The surface covered by the binder was a patch of strands and loops, largely hydrophobic but with charged side chains among them, on a DUF3718 domain-containing protein from Silicimonas sp. The binder was a 79-residue helical miniprotein. All structures and binding effects described here were computed, not measured.

Target sequence: MKIETAALVAMSVLATDALAESPAQPLRGLFCASEAHLDAALIRYQAGENMAVILAQLNEFEQVCTLADRISYIVTAPIALGRAGSSGPFKYRAILVAVQVGANLRQIEPPVAVFFFREMPIENAAMET

Starting binder sequence: RRRRRRRRLEELMEEAFDEFMRRYRRMSERYLRRRADSGSESSSESGFLFSSSELRRYLAIMLLSYLAELQRIEEEEEQ

Computed backbone of the complex, before any changes:
Amino acid sequence: MKIETAALVAMSVLATDALAESPAQPLRGLFCASEAHLDAALIRYQAGENMAVILAQLNEFEQVCTLADRISYIVTAPIALGRAGSSGPFKYRAILVAVQVGANLRQIEPPVAVFFFREMPIENAAMET
Amino acid sequence: RRRRRRRRLEELMEEAFDEFMRRYRRMSERYLRRRADSGSESSSESGFLFSSSELRRYLAIMLLSYLAELQRIEEEEEQ
């Protein structure tokens, strides 16, 4: 993971360290506050449910997941959490350190963990122990 | 016109970010004080129900959601 990945914040934040994308249907820009919420969203989406309906229901009491595919952000130190279910995508936890706000990149202080997934593994991610 | 509207939306996003970060830091500080009191007073650990990192994660998701919505609005107006 590198700060230079953050410099690519522009259009495709996922073009950063998550570049191992495939034409499979990853939910790029889906971030959740916990692995459990990420799993719940992925399982339903892969079963064919509409993502907007899934998010509305998951977020009924607290905002726990969001699609942030329209903003650039920087995450560091990705940690592999395994797969969502037996055949789902790879799950990660990483540290959100900055977001693009208008024309400026703004830091999140203190930094905070976020949970997301990828269709292909991130090669240099640490393994959870 | 369009340039001016874009800059205004960006300013709104900056103001929203600043306000959110004030809440974010304030919440983090408040939680840390409660945790410190619990640990120094009682070893029951009853105060660990919500870690400061958990609360910050919820706030971060709220921020991302709000910024994405503002960006979506700007893009629709630019069509």

Two binder helices formed the starting interface. On helix 1, F17, M21 and Y24 lay around target I108, while E14 and D18 paired with target R106. On helix 3, I61 and L64 covered the region of target F31, L67 met target I71 and V99, and E75 paired with target R70. Each candidate was built from the best design so far, and only those that improved on it were carried forward.

The first candidate, F17→Y + I61→K, was predicted to improve binding. Y17 gave up packing against target V99, V101 and I108, but stayed against R106 and hydrogen-bonded to the Q107 backbone. K61 exchanged the isoleucine's broad packing for a salt bridge to target E62, and binder L64 gained a backbone hydrogen bond to target T66. Either mutation may have helped by adding a specific polar contact, and both were kept.

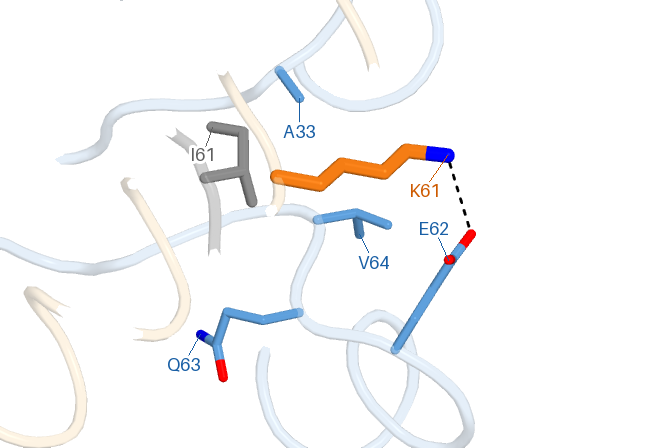
I61→K beside target A33, E62, Q63 and V64, with the old binder laid onto the new pose, the old side chain gray, the new one orange and target residues blue. The close-ups each come from a single predicted structure, whose polar contacts are dashed; the text counts only contacts that most of the models share.

K61→M + A68→M, both on helix 3, was predicted to impair binding greatly. No reliable binding arrangement emerged. Methionine could not preserve the lysine's salt bridge to target E62, a plausible cause, although the added bulk at binder position 68 may also have contributed.

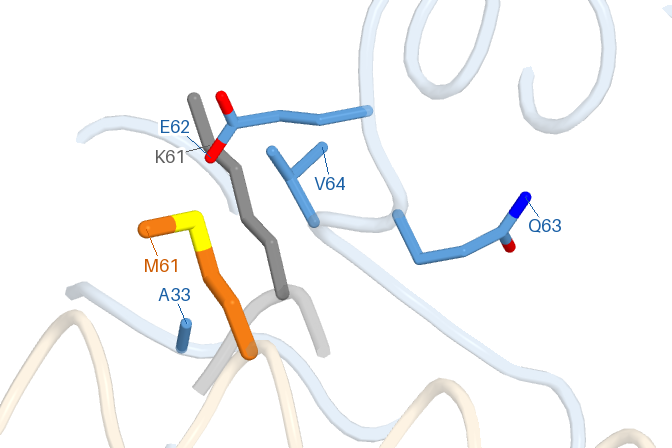
K61→M with target A33, E62, Q63 and V64.

For L63→F + L64→H, the prediction was a large impairment. F63 reached additional hydrophobic residues, target V99 and V112, and H64 still lay against target F31 and hydrogen-bonded to T66. Farther along helix 3, however, Q71 lost its hydrogen bonds to the target backbone at L67, D69 and R70. The bulkier rings may have displaced the helix.

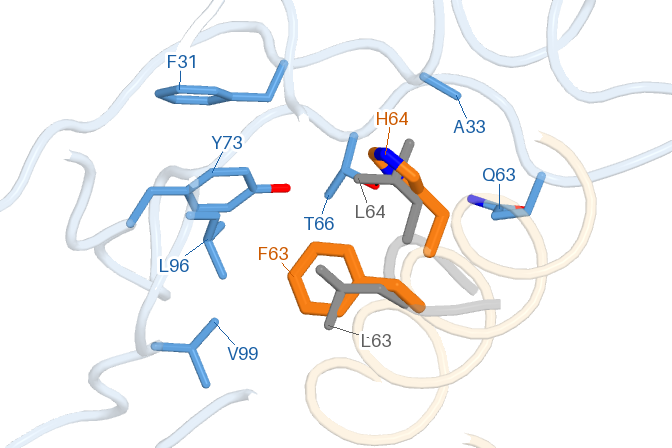
L63→F + L64→H among target F31, A33, Q63, T66, Y73, L96 and V99.

Y17→Q + L59→A severely impaired predicted binding, and the binder could not be placed with confidence. L59 had only grazed target V112, so suspicion fell mainly on the loss of Y17. Glutamine can form hydrogen bonds, but lacks a ring to lay against target R106.

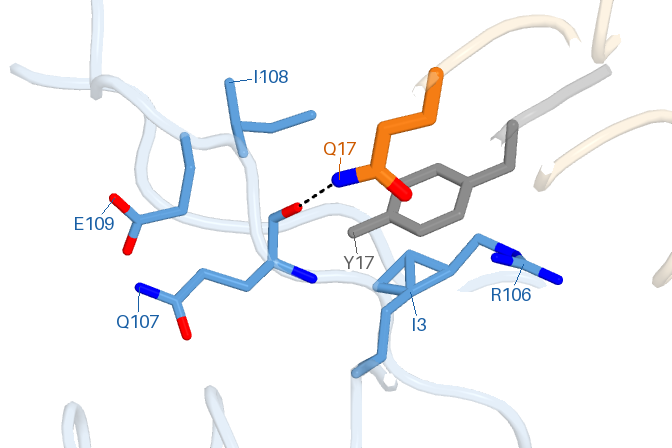
Y17→Q with target I3, R106, Q107, I108 and E109.

The helix 1 pair M13→I + Y24→F was also predicted to impair binding greatly, leaving no dependable model of the complex. Y24 had rested along target I108, E109 and P110 and hydrogen-bonded to the P110 backbone. Removing its hydroxyl may have cost that bond, although M13, which had no steady target contact, could have mattered to the binder's own fold.

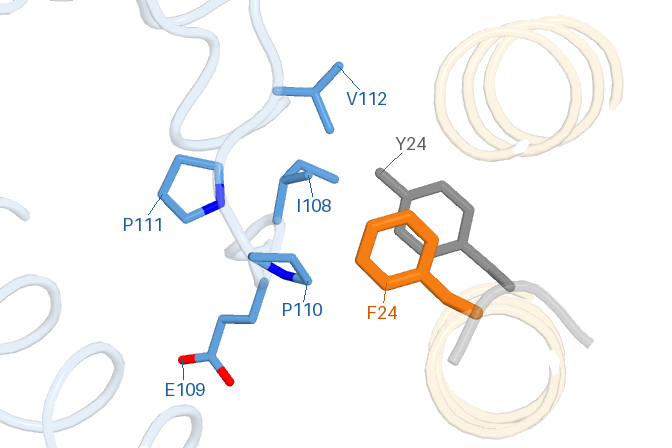
Y24→F beside target I108, E109, P110, P111 and V112.

With Y17→R + E75→V, predicted binding was again sharply impaired. The binder's placement was uncertain, but the old contacts suggested a charge problem: R17 put a positive charge where tyrosine had touched target R106, while V75 removed a negative one beside target R70.

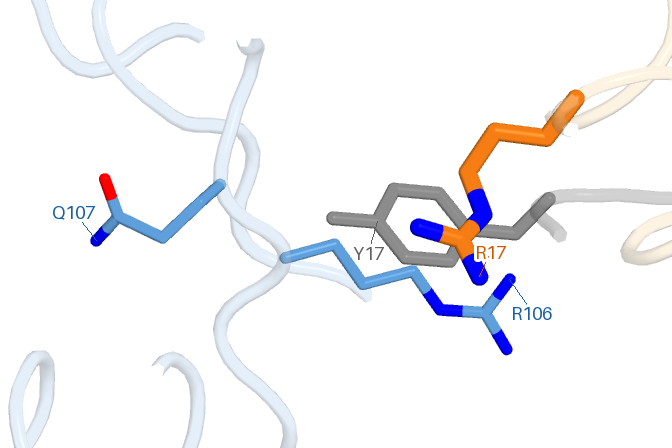
Y17→R next to target R106 and Q107.

E14→Q + L67→N was predicted to impair binding severely and gave no trustworthy complex. Glutamine removed the charge that had paired with target R106, and asparagine put a short polar group where leucine had nestled against target Y73 and V99. Either loss could have been responsible.

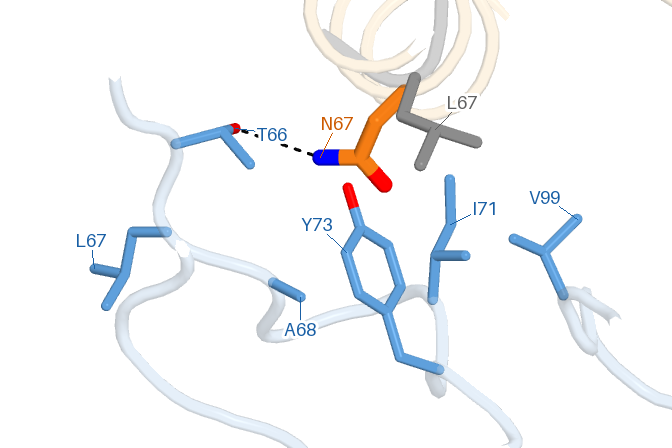
Binder L67→N with target T66, L67, A68, I71, Y73 and V99.

The single mutation E14→I greatly impaired predicted binding. The salt bridge to target R106 gave way to glancing contact with V101 and R106, and on the other helix binder Q71 lost its hydrogen bond to the target R70 backbone. The charge pair may therefore have helped to position the whole binder.

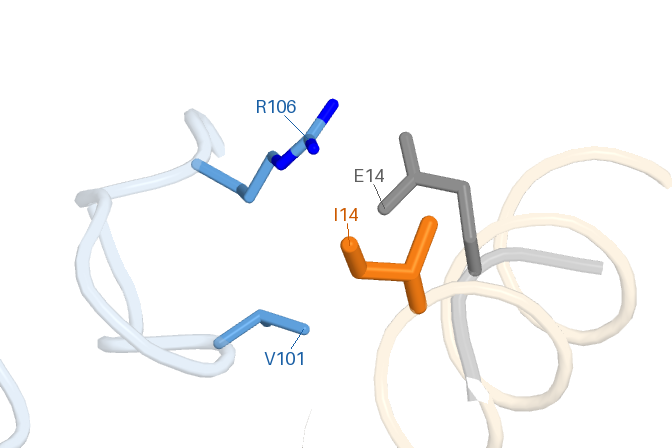
E14→I near target V101 and R106.

A candidate carrying Y24→E + E78→K was predicted to impair binding heavily, and no convincing complex was found. Both mutations risked repulsion. E24 replaced an aromatic ring with an acid near target E109, and K78 reversed the charge of a residue that had formed a salt bridge with target R70.

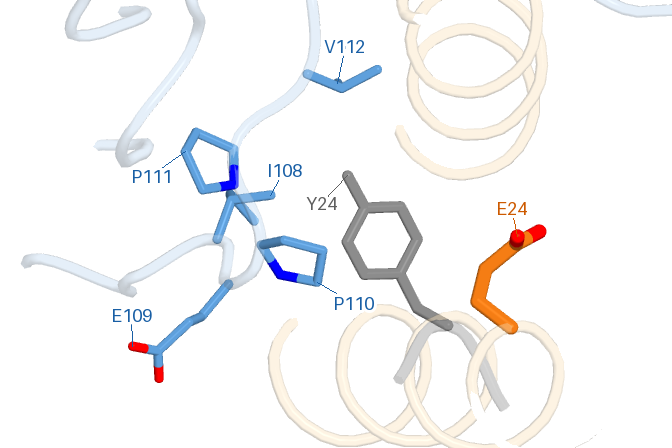
Y24→E, with the variant laid onto the earlier design's pose, beside target I108, E109, P110, P111 and V112.

E14→L + R25→K brought a large predicted impairment. L14 settled against target V101, N104 and R106, K25 met target E109, and binder D18 took up a salt bridge with R106. Yet the E14 salt bridge was gone, as was the backbone hydrogen bond from binder L64 to target T66. Every candidate that removed the acid at position 14 had fared badly, suggesting that extra packing was a poor substitute.

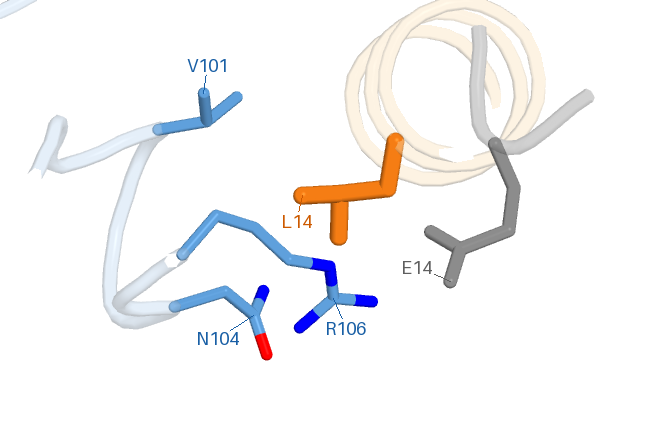
E14→L with target V101, N104 and R106.

Binder A68→Y left predicted binding essentially unchanged. The alanine had brushed target Q63 and T66, and the tyrosine leaned on Q63. This helix 3 position apparently had room for a ring but gained little from one, and alanine was retained.

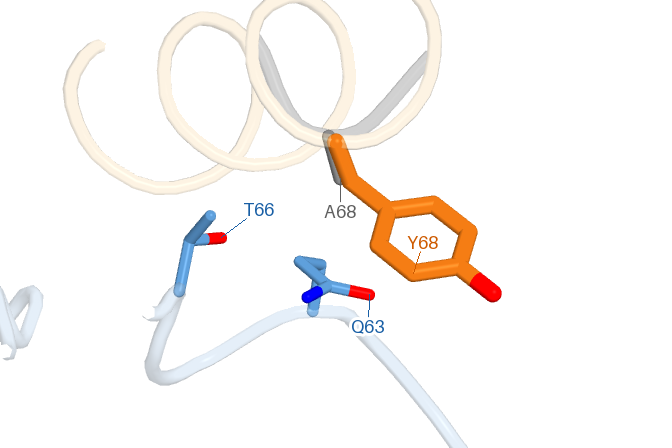
Binder A68→Y beside target Q63 and T66.

S65→G + Q71→K was predicted to impair binding. Position 65 barely reached target Q63 in either form. Q71, by contrast, had hydrogen-bonded to the target backbone at L67, D69 and R70, whereas lysine only skimmed that stretch. An amide both donates and accepts hydrogen bonds, which probably suited it to this site, although glycine may also have loosened helix 3.

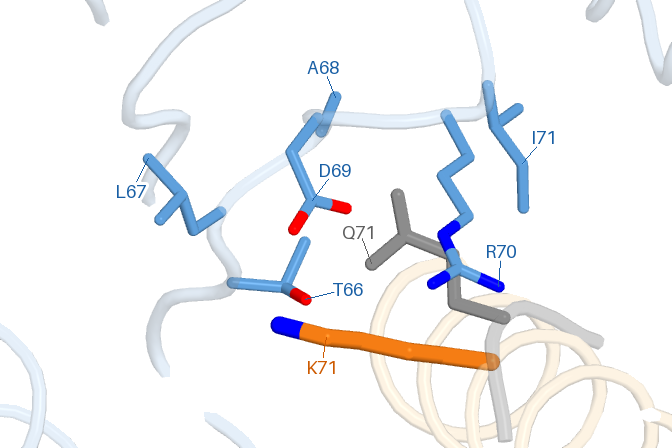
Q71→K with target T66, L67, A68, D69, R70 and I71.

On its own, E74→L was predicted to improve binding. The glutamate had lain against target R70 without forming a salt bridge. Leucine kept that contact and reached target I71 and V101, while binder Q71 gained a hydrogen bond to target D69, and both Q71 and E78 packed against R70. A nonpolar side chain seemed to seat this end of helix 3 better, and L74 was carried forward.

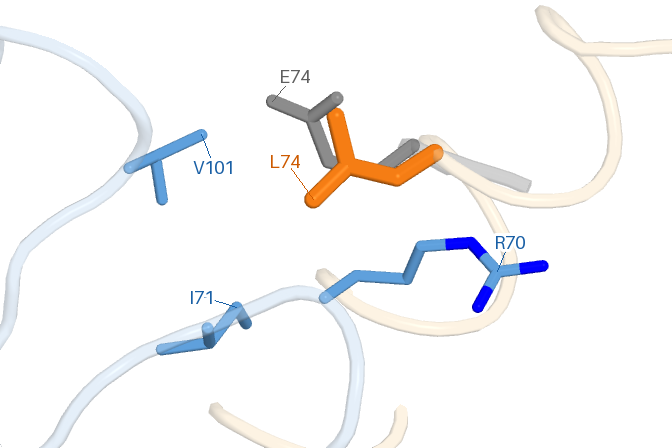
E74→L among target R70, I71 and V101.

S28→F + A36→G made no appreciable difference to predicted binding. On helix 1, phenylalanine touched target P110 just as serine had, and position 36 made no lasting target contact before or after. The pair was set aside.

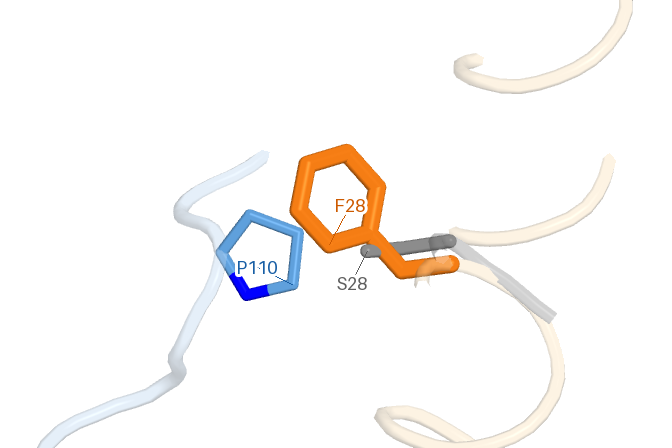
S28→F beside target P110.

F20→I impaired predicted binding. F20 had scarcely touched target I108 and isoleucine made no steady contact, but the effects spread. Binder Y17 switched its hydrogen bond from the backbone of target Q107 to that of N104, M21 left target E109, and L64 left target F31. A new salt bridge from binder D18 to target R106 did not compensate. The ring may have supported the arrangement of the two helices.

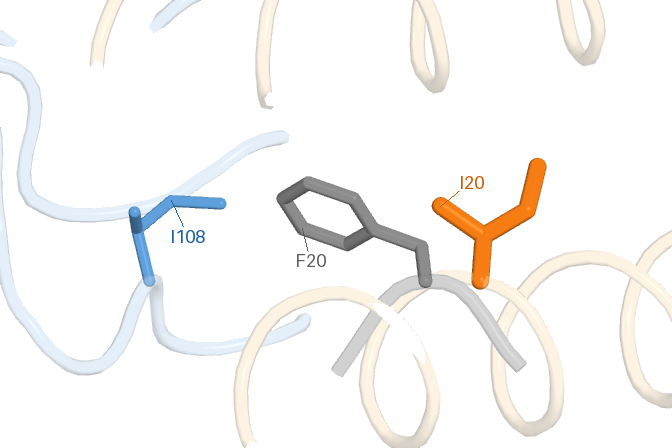
F20→I near target I108.

S28→F + R57→E was predicted to improve binding. F28 again lay on target P110, E57 lightly touched target A33, S34 and H37, much as arginine had touched A33 and H37, and binder M21 gained packing against target I108. These small changes did not clearly explain the gain. The earlier neutral result with F28 pointed toward R57→E or the combination, and both mutations were kept.

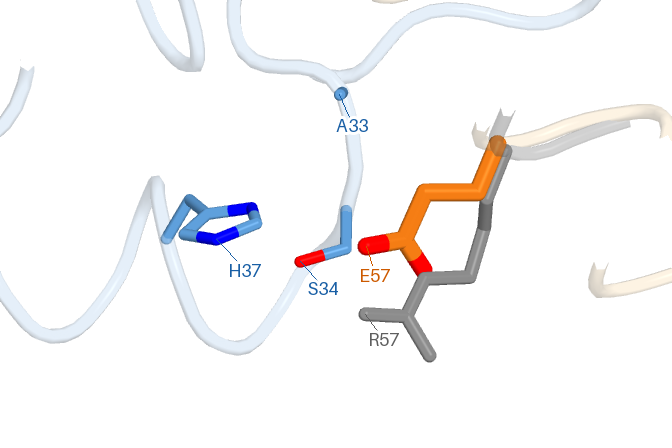
R57→E with target A33, S34 and H37.

With A36→G + R56→N, predicted binding stayed about level with the best design so far. R56 had hydrogen-bonded to the target backbone at A33 and A113. The shorter asparagine kept the bond to A113 and packed there, which may have offset the lost bond and the lost contact between binder K61 and target A33. G36 still had no steady contact, and neither mutation was adopted.

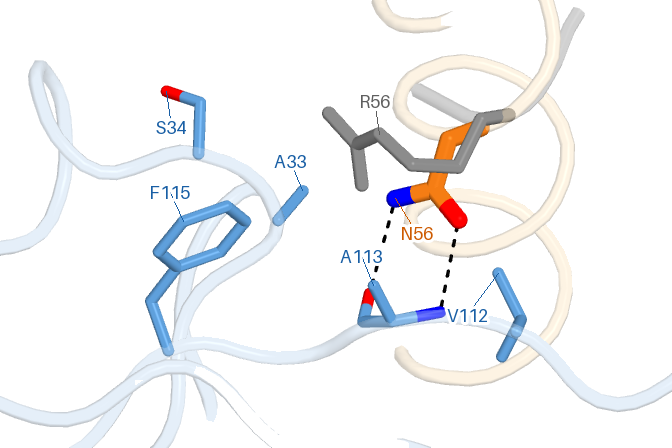
R56→N among target A33, S34, V112, A113 and F115.

The best design overall carried F17→Y + S28→F + R57→E + I61→K + E74→L. It had a confidently modelled interface and was predicted to bind far better than the starting design.

Final binder sequence: RRRRRRRRLEELMEEAYDEFMRRYRRMFERYLRRRADSGSESSSESGFLFSSSELREYLAKMLLSYLAELQRILEEEEQ

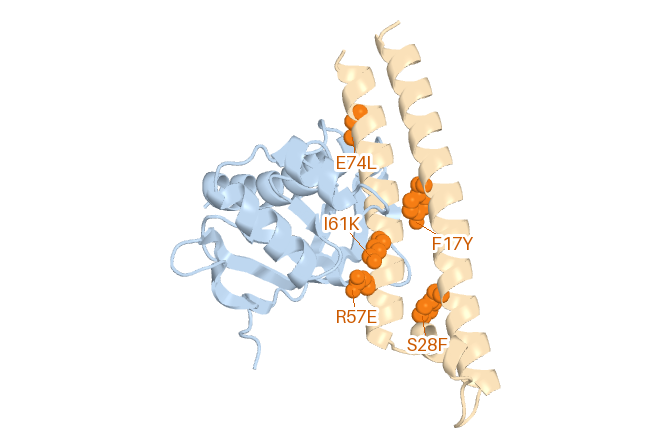
The whole final complex, with the target pale blue, the binder pale orange and the side chains that differ from the start as orange spheres.

On helix 1, the predictions favored tyrosines at 17 and 24, combining packing with hydrogen bonds to the target backbone at Q107 and P110, alongside M21 on target I108 and F28 on P110. They also favored keeping the acid at 14 and the ring at 20, although neither was among the final design's main contacts.

On helix 3, they favored leucines at 63, 64 and 67 over the target's hydrophobic strands, lysine at 61 opposite target E62, and glutamine at 71 against the target backbone at D69 and R70. Around target R70, the preferred arrangement was leucine at 74 with acids at 75 and 78. The changes to avoid, several of them tested only in pairs, were removing the tyrosines' rings or hydroxyls, putting bulky or polar residues in place of the central leucines, bringing like charges together, and trading salt bridges or backbone hydrogen bonds for packing alone.